# Designing an antibody Fv against an AlpA family regulator

The target is an AlpA family transcriptional regulator from Sutterellaceae.

Target sequence: MLKEKMMSNERISGVQAVRLIPAKTVARILNINVRTVWKFMQNKPNFPQPLKRFPRYTRWNEADILNWRDTPQI

Starting Fv, numbered sequentially along each chain: VH: EVQLVESGGGLVQPGGSLRLSCAASGFTVDSYYMSWVRQAPGKGLEWVSLISKGTDETYYADSVKGRFTISRDNSKNTLYLQMNSLRAEDTAVYYCARERDERDPSSREVWGQGTLVTVSS VL: DIQMTQSPSSLSASVGDRVTITCQASQDISDDLNWYQQKPGKAPKLLIYDADSLETGVPSRFSGSGSGTDFTFTISSLQPEDIATYYCQQSRSEAWTFGQGTKVEIK

A model of the two together, with the target as the first chain:
């Protein structure tokens, strides 16, 4: 089946009032530096990954970040 | 030392074509997201087009889709805007802009001084 | 498209006054809002990015606040060189949209 030509927006997540947040807000929620957010995205196992649909802006689902923060670690 | 210089503006008749150039110095044009933004005389700012860093993905405002094409020539370190089927409402000063890199807080957004395009009979 | 509405469209103030400009987005844009200054005959200049972050080299009398849909830009003590038009701009989507501008003049 041919993919639709219009831009693939992540409407599934965004349509249901999902708050999408930038790295600065991720850093604030996790109480870490913004540089650490970029390192976690690249290197930390199980760190929530950003939505792929924004070509130049990196955005996370806020709920995923909050869940990751509040999940007990080993 | 980071600079952008637009050129190629001028007077053109409706239905005509014009190519704008944006010569960059102090950085390479394929390392940043680059935009064209326009401003009609006495009016506010209107985003026109975007080209991604590292790829040739391009994006356009609805008002210019199908008529304008953004591109770059990395060997000349120059961004272009090809404008076809020009209309009176395209009359504006056209700015090129280098966007901030969100991963580098020391990067700055940089604009050229603009070039005037007048579309008139 | 995300619509950006600025208020007021123009204002006059004296040197030393506190100036406040507001911007409202048609939908939640989180912190994805920038403020620009444009002086006559010049290109726009980014002052504030991500709602409240000061661009390098911008004087500290400029500040921004807000999140979601309602944003405020403040000049704590207006200076003669601050005569300009100020624009808010959302950076949520790839298609930037700007407010209509606020012209700031000296009384």
């Amino acid at each position: 089946m041919l993919k639709e030509k219009m831009m693939s927006n992540e409407r599934i997540s965004g349509v249901q009032a999902v708050r999408l947040i930038p790295a600065k807000t991720v850093a604030r929620i996790l109480n870490i530096n913004v540089r650490t957010v970029w390192k976690f995205m690249q290197n930390k196992p199980n760190f929530p990954q950003p939505l792929k649909r924004f070509p130049r802006y990196t955005r996370w689902n806020e709920a995923d970040i909050l869940n990751w923060r509040d999940t007990p670690q080993i | 030392e980071v600079q952008l210089v637009e050129s190629g503006g001028g007077l053109v008749q409706p239905g005509g074509s014009l190519r704008l150039s944006c010569a960059a110095s102090g950085f390479t044009v394929d390392s940043y997201y680059m935009s064209w933004v326009r401003q009609a005389p006495g009016k506010g700012l209107e985003w026109v087009s975007l080209i991604s860093k590292g790829t040739d993905e391009t994006y356009y405002a609805d008002s210019v889709k199908g008529r304008f094409t953004i591109s770059r020539d990395n060997s000349k370190n120059t961004l272009y805007l090809q404008m076809n089927s020009l209309r009176a409402e395209d009359t504006a000063v056209y700015y090129c802009a280098r966007e901030r890199d969100e991963r580098d807080p020391s990067s700055r957004e940089v604009w050229g001084q603009g070039t005037l395009v007048t579309v008139s009979s | 498209d995300i619509q950006m509405t600025q208020s007021p469209s123009s204002l006059s103030a004296s040197v030393g006054d506190r100036v406040t400009i507001t911007c409202q987005a048609s939908q939640d844009i989180s912190d994805d809002l920038n403020w620009y200054q444009q002086k006559p005959g010049k290109a726009p200049k980014l002052l504030i990015y991500d709602a409240d972050s000061l661009e390098t080299g911008v004087p500290s009398r400029f500040s921004g606040s807000g999140s979601g849909t309602d944003f405020t830009f403040t000049i704590s003590s207006l200076q003669p060189e601050d005569i300009a038009t100020y624009y808010c701009q959302q950076s949520r989507s790839e298609a930037w949209t700007f407010g209509q501008g606020t012209k700031v003049e000296i009384k």

All structures and outcomes here are computed, not measured, and real binding may differ.

## Round 1: heavy-chain E102->F

Heavy-chain E102->F, in CDR-H3, is expected to hurt. The glutamate lies against the target's W38, Y57 and T58 and hydrogen-bonds to both the backbone and side chain of T58. Phenylalanine cannot make those bonds, a plausible reason why the variant has no reliable predicted binding mode. The starting design remains the incumbent.

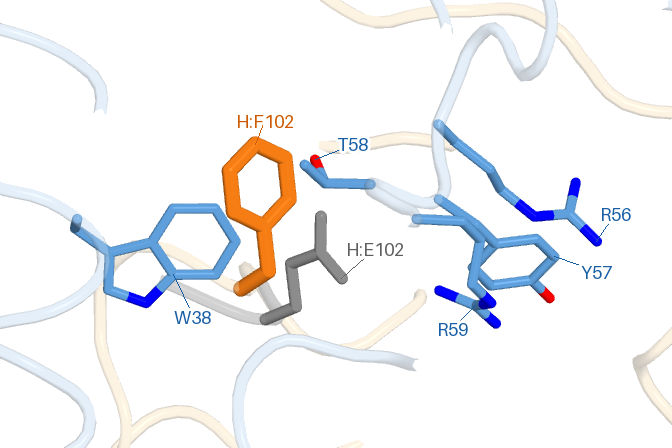
Heavy-chain E102->F laid onto the earlier pose, with the old side chain gray, the new one orange and target residues, including W38, Y57 and T58, blue. In every panel, a dashed line is a polar contact in that particular model; the description keeps to bonds found in a majority of the models.

## Round 2: heavy-chain Y59->W

Heavy-chain Y59->W, in CDR-H2, is computed to be about neutral. Either ring rests on the target's P55, so the larger one seems to add little. A salt bridge appears elsewhere, between light-chain D52 and the target's R28, but the incumbent stays.

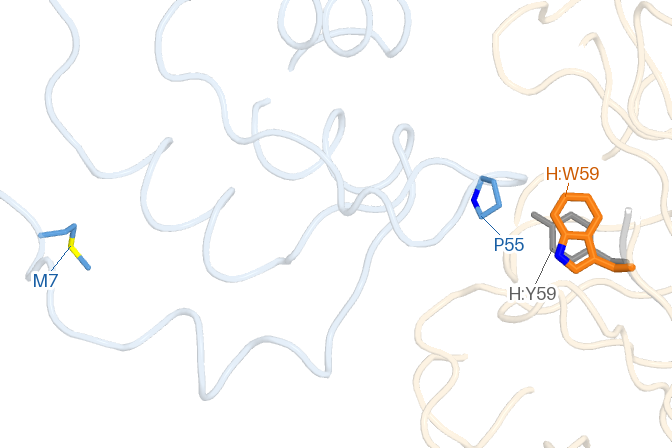
Heavy-chain Y59->W beside target M7 and P55.

## Round 3: heavy-chain Y33->W

In CDR-H1, heavy-chain Y33->W is computed to be favorable and is carried forward. Tryptophan keeps tyrosine's packing against the target's P55 and R56 but gives up a hydrogen bond to the P55 backbone. Heavy-chain Y59 also leaves P55, and light-chain D50 and D52 lose their bonds to the target's K24. These losses do not explain a gain; perhaps the broader indole covers the proline and arginine better.

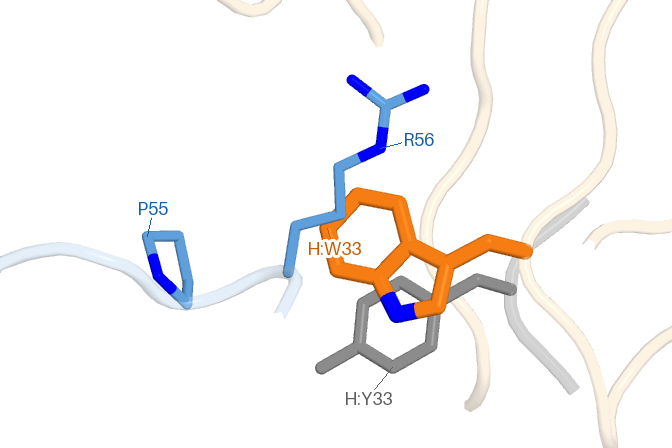
Heavy-chain Y33->W with target P55 and R56.

## Round 4: heavy-chain E99->D

Shortening a CDR-H3 acid with heavy-chain E99->D is expected to help, and the variant becomes the incumbent. Aspartate retains the salt bridge to the target's R56 and adds packing and a hydrogen bond with neighboring Y57. Heavy-chain S35 now hydrogen-bonds to R56 too, while heavy-chain E102 slips off Y57. The shorter side chain appears to place the same charge where it can serve both target residues.

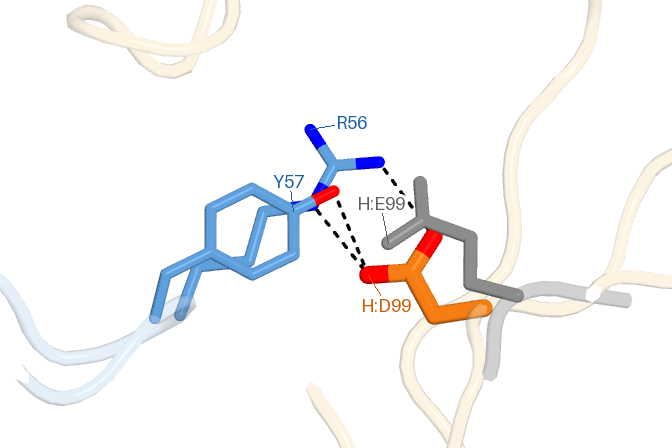
Heavy-chain E99->D with target R56 and Y57.

## Round 5: heavy-chain D99->Q

Heavy-chain D99->Q is expected to hurt badly, so aspartate stays. Glutamine offers the target's R56 a hydrogen bond in place of a salt bridge and loses Y57. The bond from heavy-chain S35 to R56 goes, as does some light-chain packing, and renewed light-chain bonds to the target's K24 do not compensate. Taken with glutamate, this suggests that both negative charge and short reach matter here.

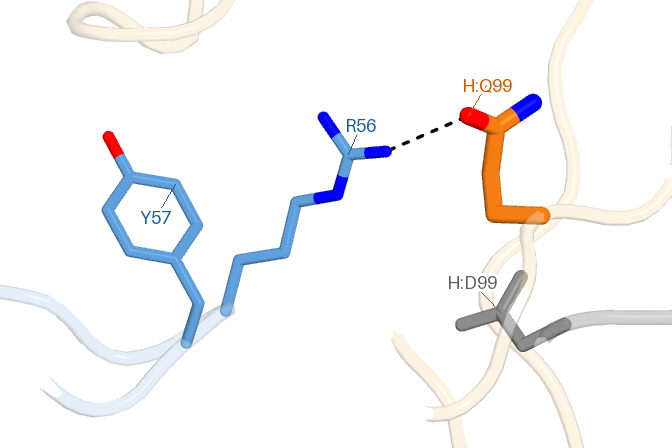
Heavy-chain D99->Q with target R56 and Y57.

## Round 6: heavy-chain E102->R

Heavy-chain E102->R is computed to be strongly unfavorable and is dropped. The Fv can no longer be placed with confidence. Arginine donates hydrogen bonds where glutamate accepts them, so it probably cannot take over at the target's T58, and it brings positive charge to an arginine-rich loop.

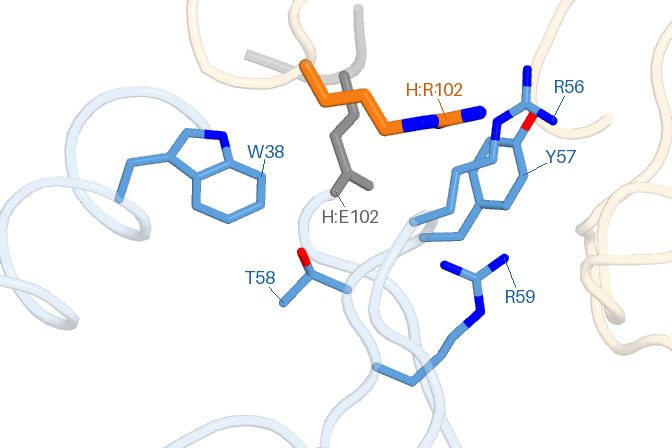
Heavy-chain E102->R with target W38, R56, Y57, T58 and R59.

## Round 7: heavy-chain W33->Y

The reversal heavy-chain W33->Y is expected to hurt considerably. Tyrosine recovers its hydrogen bond to the target's P55 backbone, and heavy-chain Y59 returns to that proline. However, heavy-chain D99 loses its hydrogen bond to the target's Y57, and light-chain D52 loses the salt bridge it makes to R28 in the incumbent. Tryptophan is kept, and may be valuable partly for how it seats the rest of the Fv.

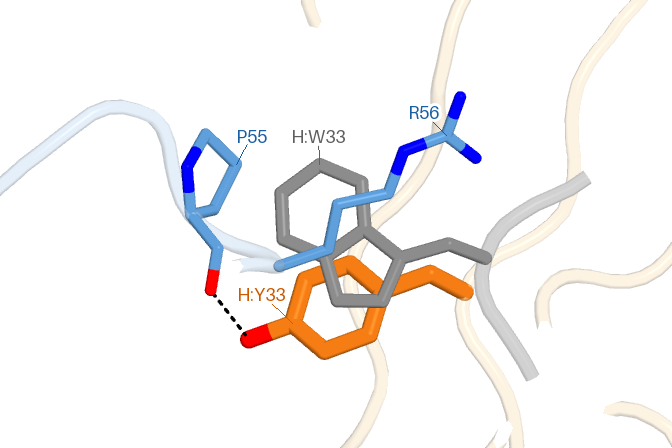
Heavy-chain W33->Y with target P55 and R56.

## Round 8: light-chain D31->K

Light-chain D31->K, in CDR-L1, is computed to be unfavorable. In the incumbent, this aspartate forms a salt bridge with the target's R19, whereas lysine only grazes the target's L20 and T25. Trading a complementary charge for a like one is the likely cost, and D31 stays.

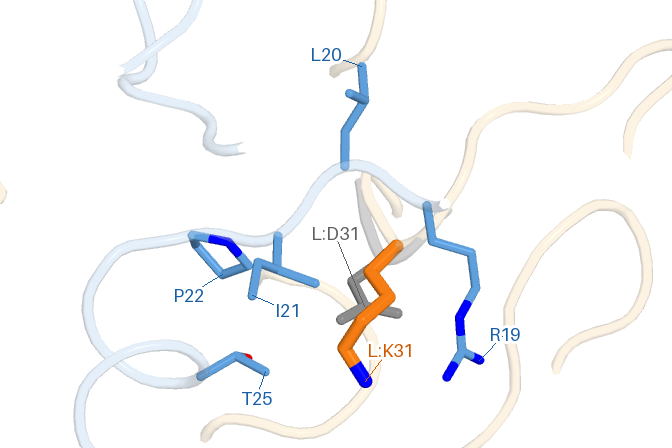
Light-chain D31->K near target R19, L20 and T25.

## Round 9: heavy-chain W33->Q with light-chain D32->W and S53->W

Together, heavy-chain W33->Q and light-chain D32->W and S53->W are expected to hurt severely, and none is kept. No dependable pose emerges. The edits remove the ring over the target's P55 and R56, remove the acid paired with R59, and add bulk where serine only brushes K24. Their separate shares cannot be told apart.

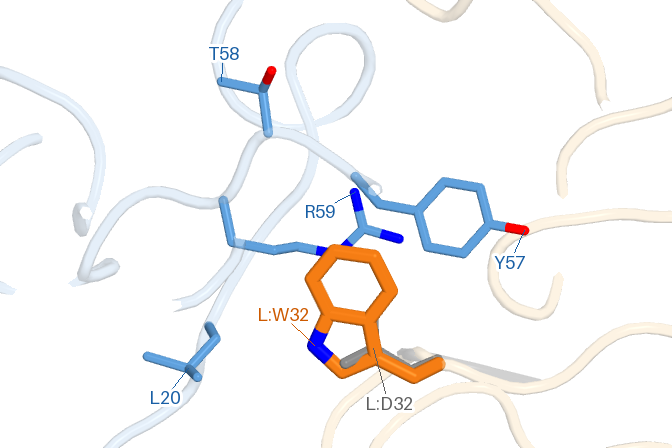
Light-chain D32->W laid onto the earlier pose, with target L20, Y57, T58 and R59.

## Round 10: heavy-chain E102->D and R103->G with light-chain D52->G

Combining heavy-chain E102->D and R103->G with light-chain D52->G is computed to be highly unfavorable. The binding mode becomes uncertain, and the incumbent stands. Aspartate may be too short to reach the target's T58, while the glycines remove side chains that lay against its W38 and paired with its R28. Any of these changes could be responsible.

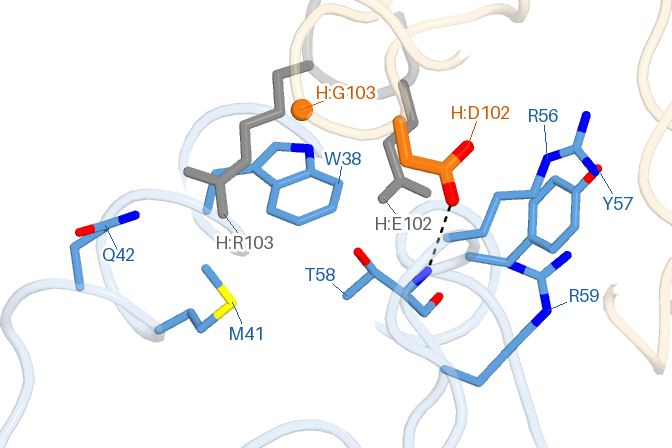
Heavy-chain E102->D and R103->G near target W38, M41, Y57 and T58.

## Round 11: heavy-chain E102->Y

Heavy-chain E102->Y is expected to hurt greatly and is discarded. As with phenylalanine and arginine, no convincing placement is found. A hydroxyl on a bulky, rigid ring seems a poor substitute for a flexible carboxylate at the target's T58.

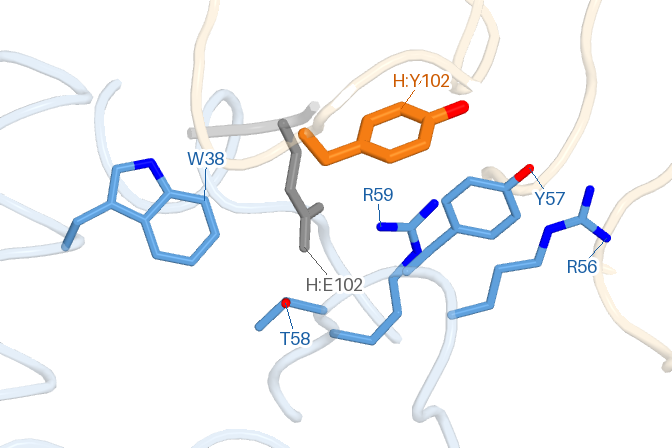
Heavy-chain E102->Y laid onto the earlier pose, with target W38, Y57 and T58.

## Round 12: heavy-chain W33->Y with light-chain S30->D and D31->G

Heavy-chain W33->Y with light-chain S30->D and D31->G is computed to be very unfavorable, leaving the incumbent in place. Light-chain S30 nestles against the target's R19 and L20 and hydrogen-bonds to the L20 backbone; aspartate only skims them. Glycine forfeits the salt bridge to R19, and the bonds to the target's Y57 and R28 lost in round 7 vanish again. Since W33->Y is very costly alone, the light-chain edits cannot be judged separately.

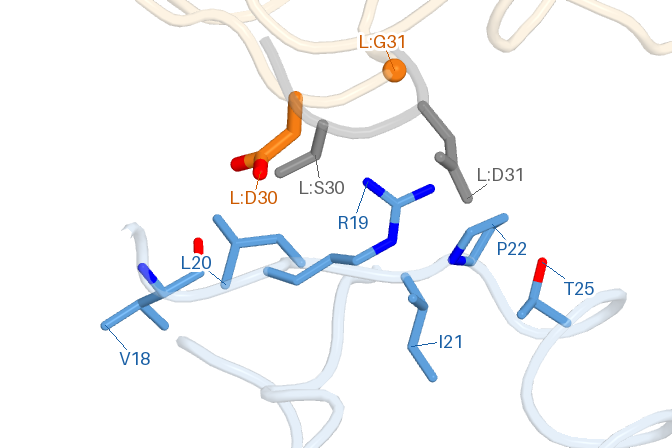
Light-chain S30->D and D31->G near target R19, L20 and T25.

## Round 13: light-chain D28->E, D50->N and S53->Y

Light-chain D28->E, D50->N and S53->Y are together expected to help, and all enter the incumbent. In CDR-L1, E28 makes only glancing contact with the target's V18. In CDR-L2, N50 stays against the target's P22 but gives up aspartate's salt bridge to R59.

Light-chain Y53 reaches a target helix that serine hardly met, lying along K24 and R28 and hydrogen-bonding to R28 and to the backbone and side chain of T25. Light-chain Y49 also gains a hydrogen bond to K24, while light-chain R92 leaves the target's L20. A hydroxyl-tipped ring suits long basic side chains beside a threonine, making Y53 a plausible but unproven source of the gain.

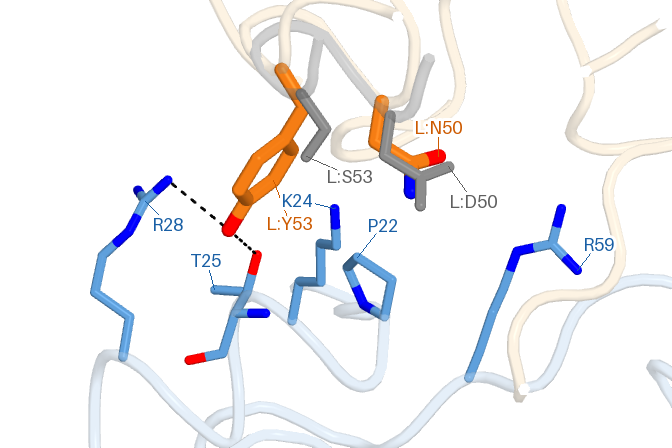
Light-chain S53->Y and D50->N with target P22, K24, T25, R28 and R59.

## Round 14: heavy-chain D30->S

Heavy-chain D30->S, in CDR-H1, is expected to make little difference. Neither side chain has lasting contact with the target, which probably explains the indifference. D30 is retained.

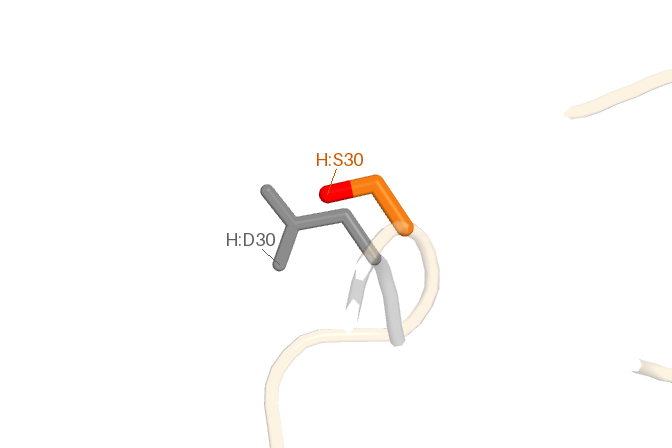
Heavy-chain D30->S, with no target residue close enough to be drawn.

## Round 15: light-chain D31->R

Light-chain D31->R is computed to be strongly unfavorable and is not adopted. The salt bridge to the target's R19 disappears, arginine just brushes L20, and light-chain S30 no longer rests on R19. As with lysine, positive charge appears ill suited to this spot.

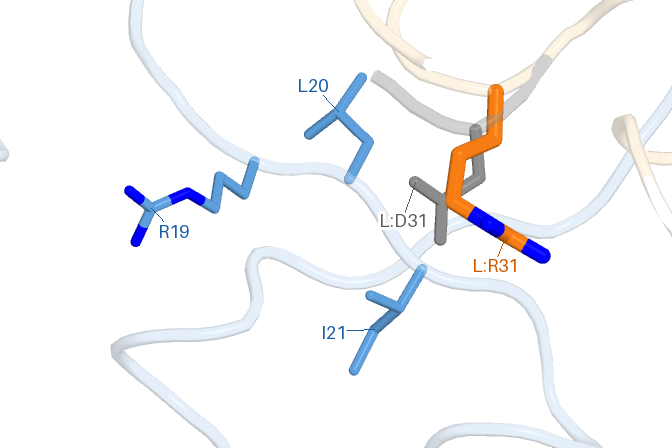
Light-chain D31->R near target R19, L20 and I21.

## Round 16: light-chain N50->D

Reverting with light-chain N50->D is computed to be roughly neutral, so N50 stays. Aspartate keeps the contact with the target's P22 and restores the salt bridge to R59. That bridge may add little because light-chain D32 already pairs with R59. The gain in round 13 therefore probably comes from the other edits.

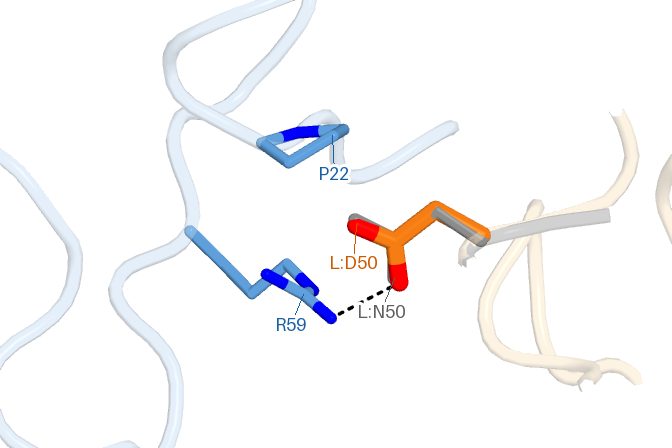
Light-chain N50->D with target P22 and R59.

## Round 17: light-chain S30->N, D32->I and Y53->A

The combination of light-chain S30->N, D32->I and Y53->A is expected to hurt substantially and is rejected. Asparagine loses the hydrogen bond to the target's L20 backbone, isoleucine trades the salt bridge with R59 for packing on Y57, and alanine lets go of the helix.

The Fv shifts on the target. Light-chain D31 picks up the target's R59 and light-chain S91 bonds to R56, but heavy-chain S35 and D99 lose R56 and Y57, respectively. Light-chain R92 also comes close to the target's like-charged R53. No single edit can be blamed.

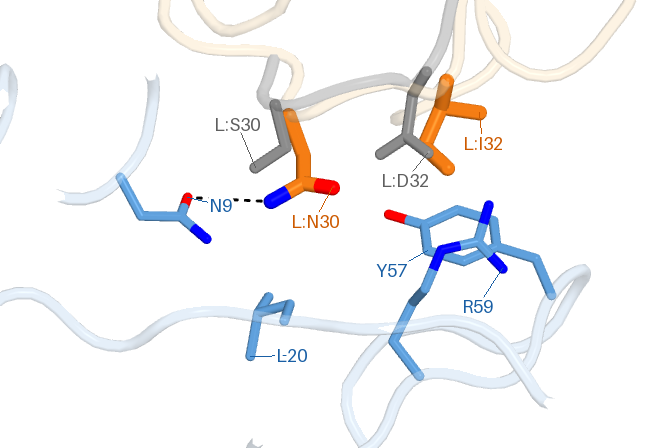
Light-chain S30->N and D32->I, with the old binder laid onto the new pose, near target L20, Y57 and R59.

## The resulting design

The best design is the incumbent from round 13, carrying heavy-chain Y33->W and E99->D and light-chain D28->E, D50->N and S53->Y. It is computed to be far more favorable than the start, with moderate confidence in its predicted interface.

Final Fv: VH: EVQLVESGGGLVQPGGSLRLSCAASGFTVDSYWMSWVRQAPGKGLEWVSLISKGTDETYYADSVKGRFTISRDNSKNTLYLQMNSLRAEDTAVYYCARDRDERDPSSREVWGQGTLVTVSS VL: DIQMTQSPSSLSASVGDRVTITCQASQEISDDLNWYQQKPGKAPKLLIYNADYLETGVPSRFSGSGSGTDFTFTISSLQPEDIATYYCQQSRSEAWTFGQGTKVEIK

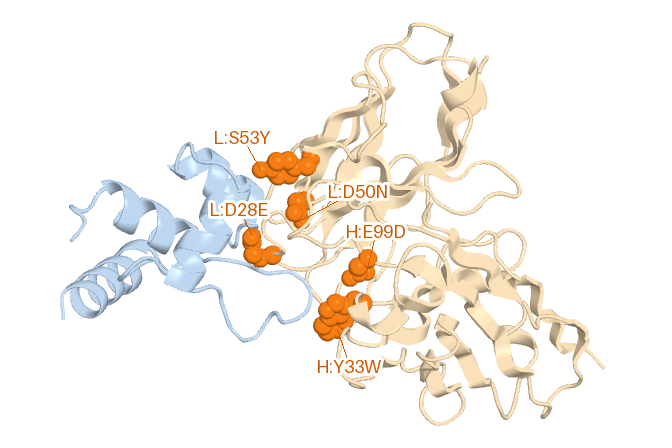
The whole final complex, with the target pale blue, the binder pale orange and side chains that differ from the start as orange spheres.

## What this target wants from a binder

The predictions favor a close fit to the target's loop from P55 to R59. That means tryptophan at heavy-chain 33 over P55 and R56, a short acid at heavy-chain 99 for R56 and Y57, and glutamate at heavy-chain 102 for T58.

On the light chain, they favor aspartate at 31, facing the target's R19. With less certainty, because these positions change only in combinations, they favor serine at 30 against the target's L20, aspartates at 32 and 52 for R59 and R28, and tyrosine at 53 along the helix bearing K24, T25 and R28.

The changes to avoid are positive charge at light-chain 31, aromatic or basic replacements at heavy-chain 102, loss of the charge at heavy-chain 99 and a return to tyrosine at heavy-chain 33. Heavy-chain 30 and 59 and light-chain 50 tolerate the alternatives tried. On this basic surface, the predictions favor well-placed acids and aromatic rings, but an extra salt bridge or hydrogen bond does not by itself improve a design.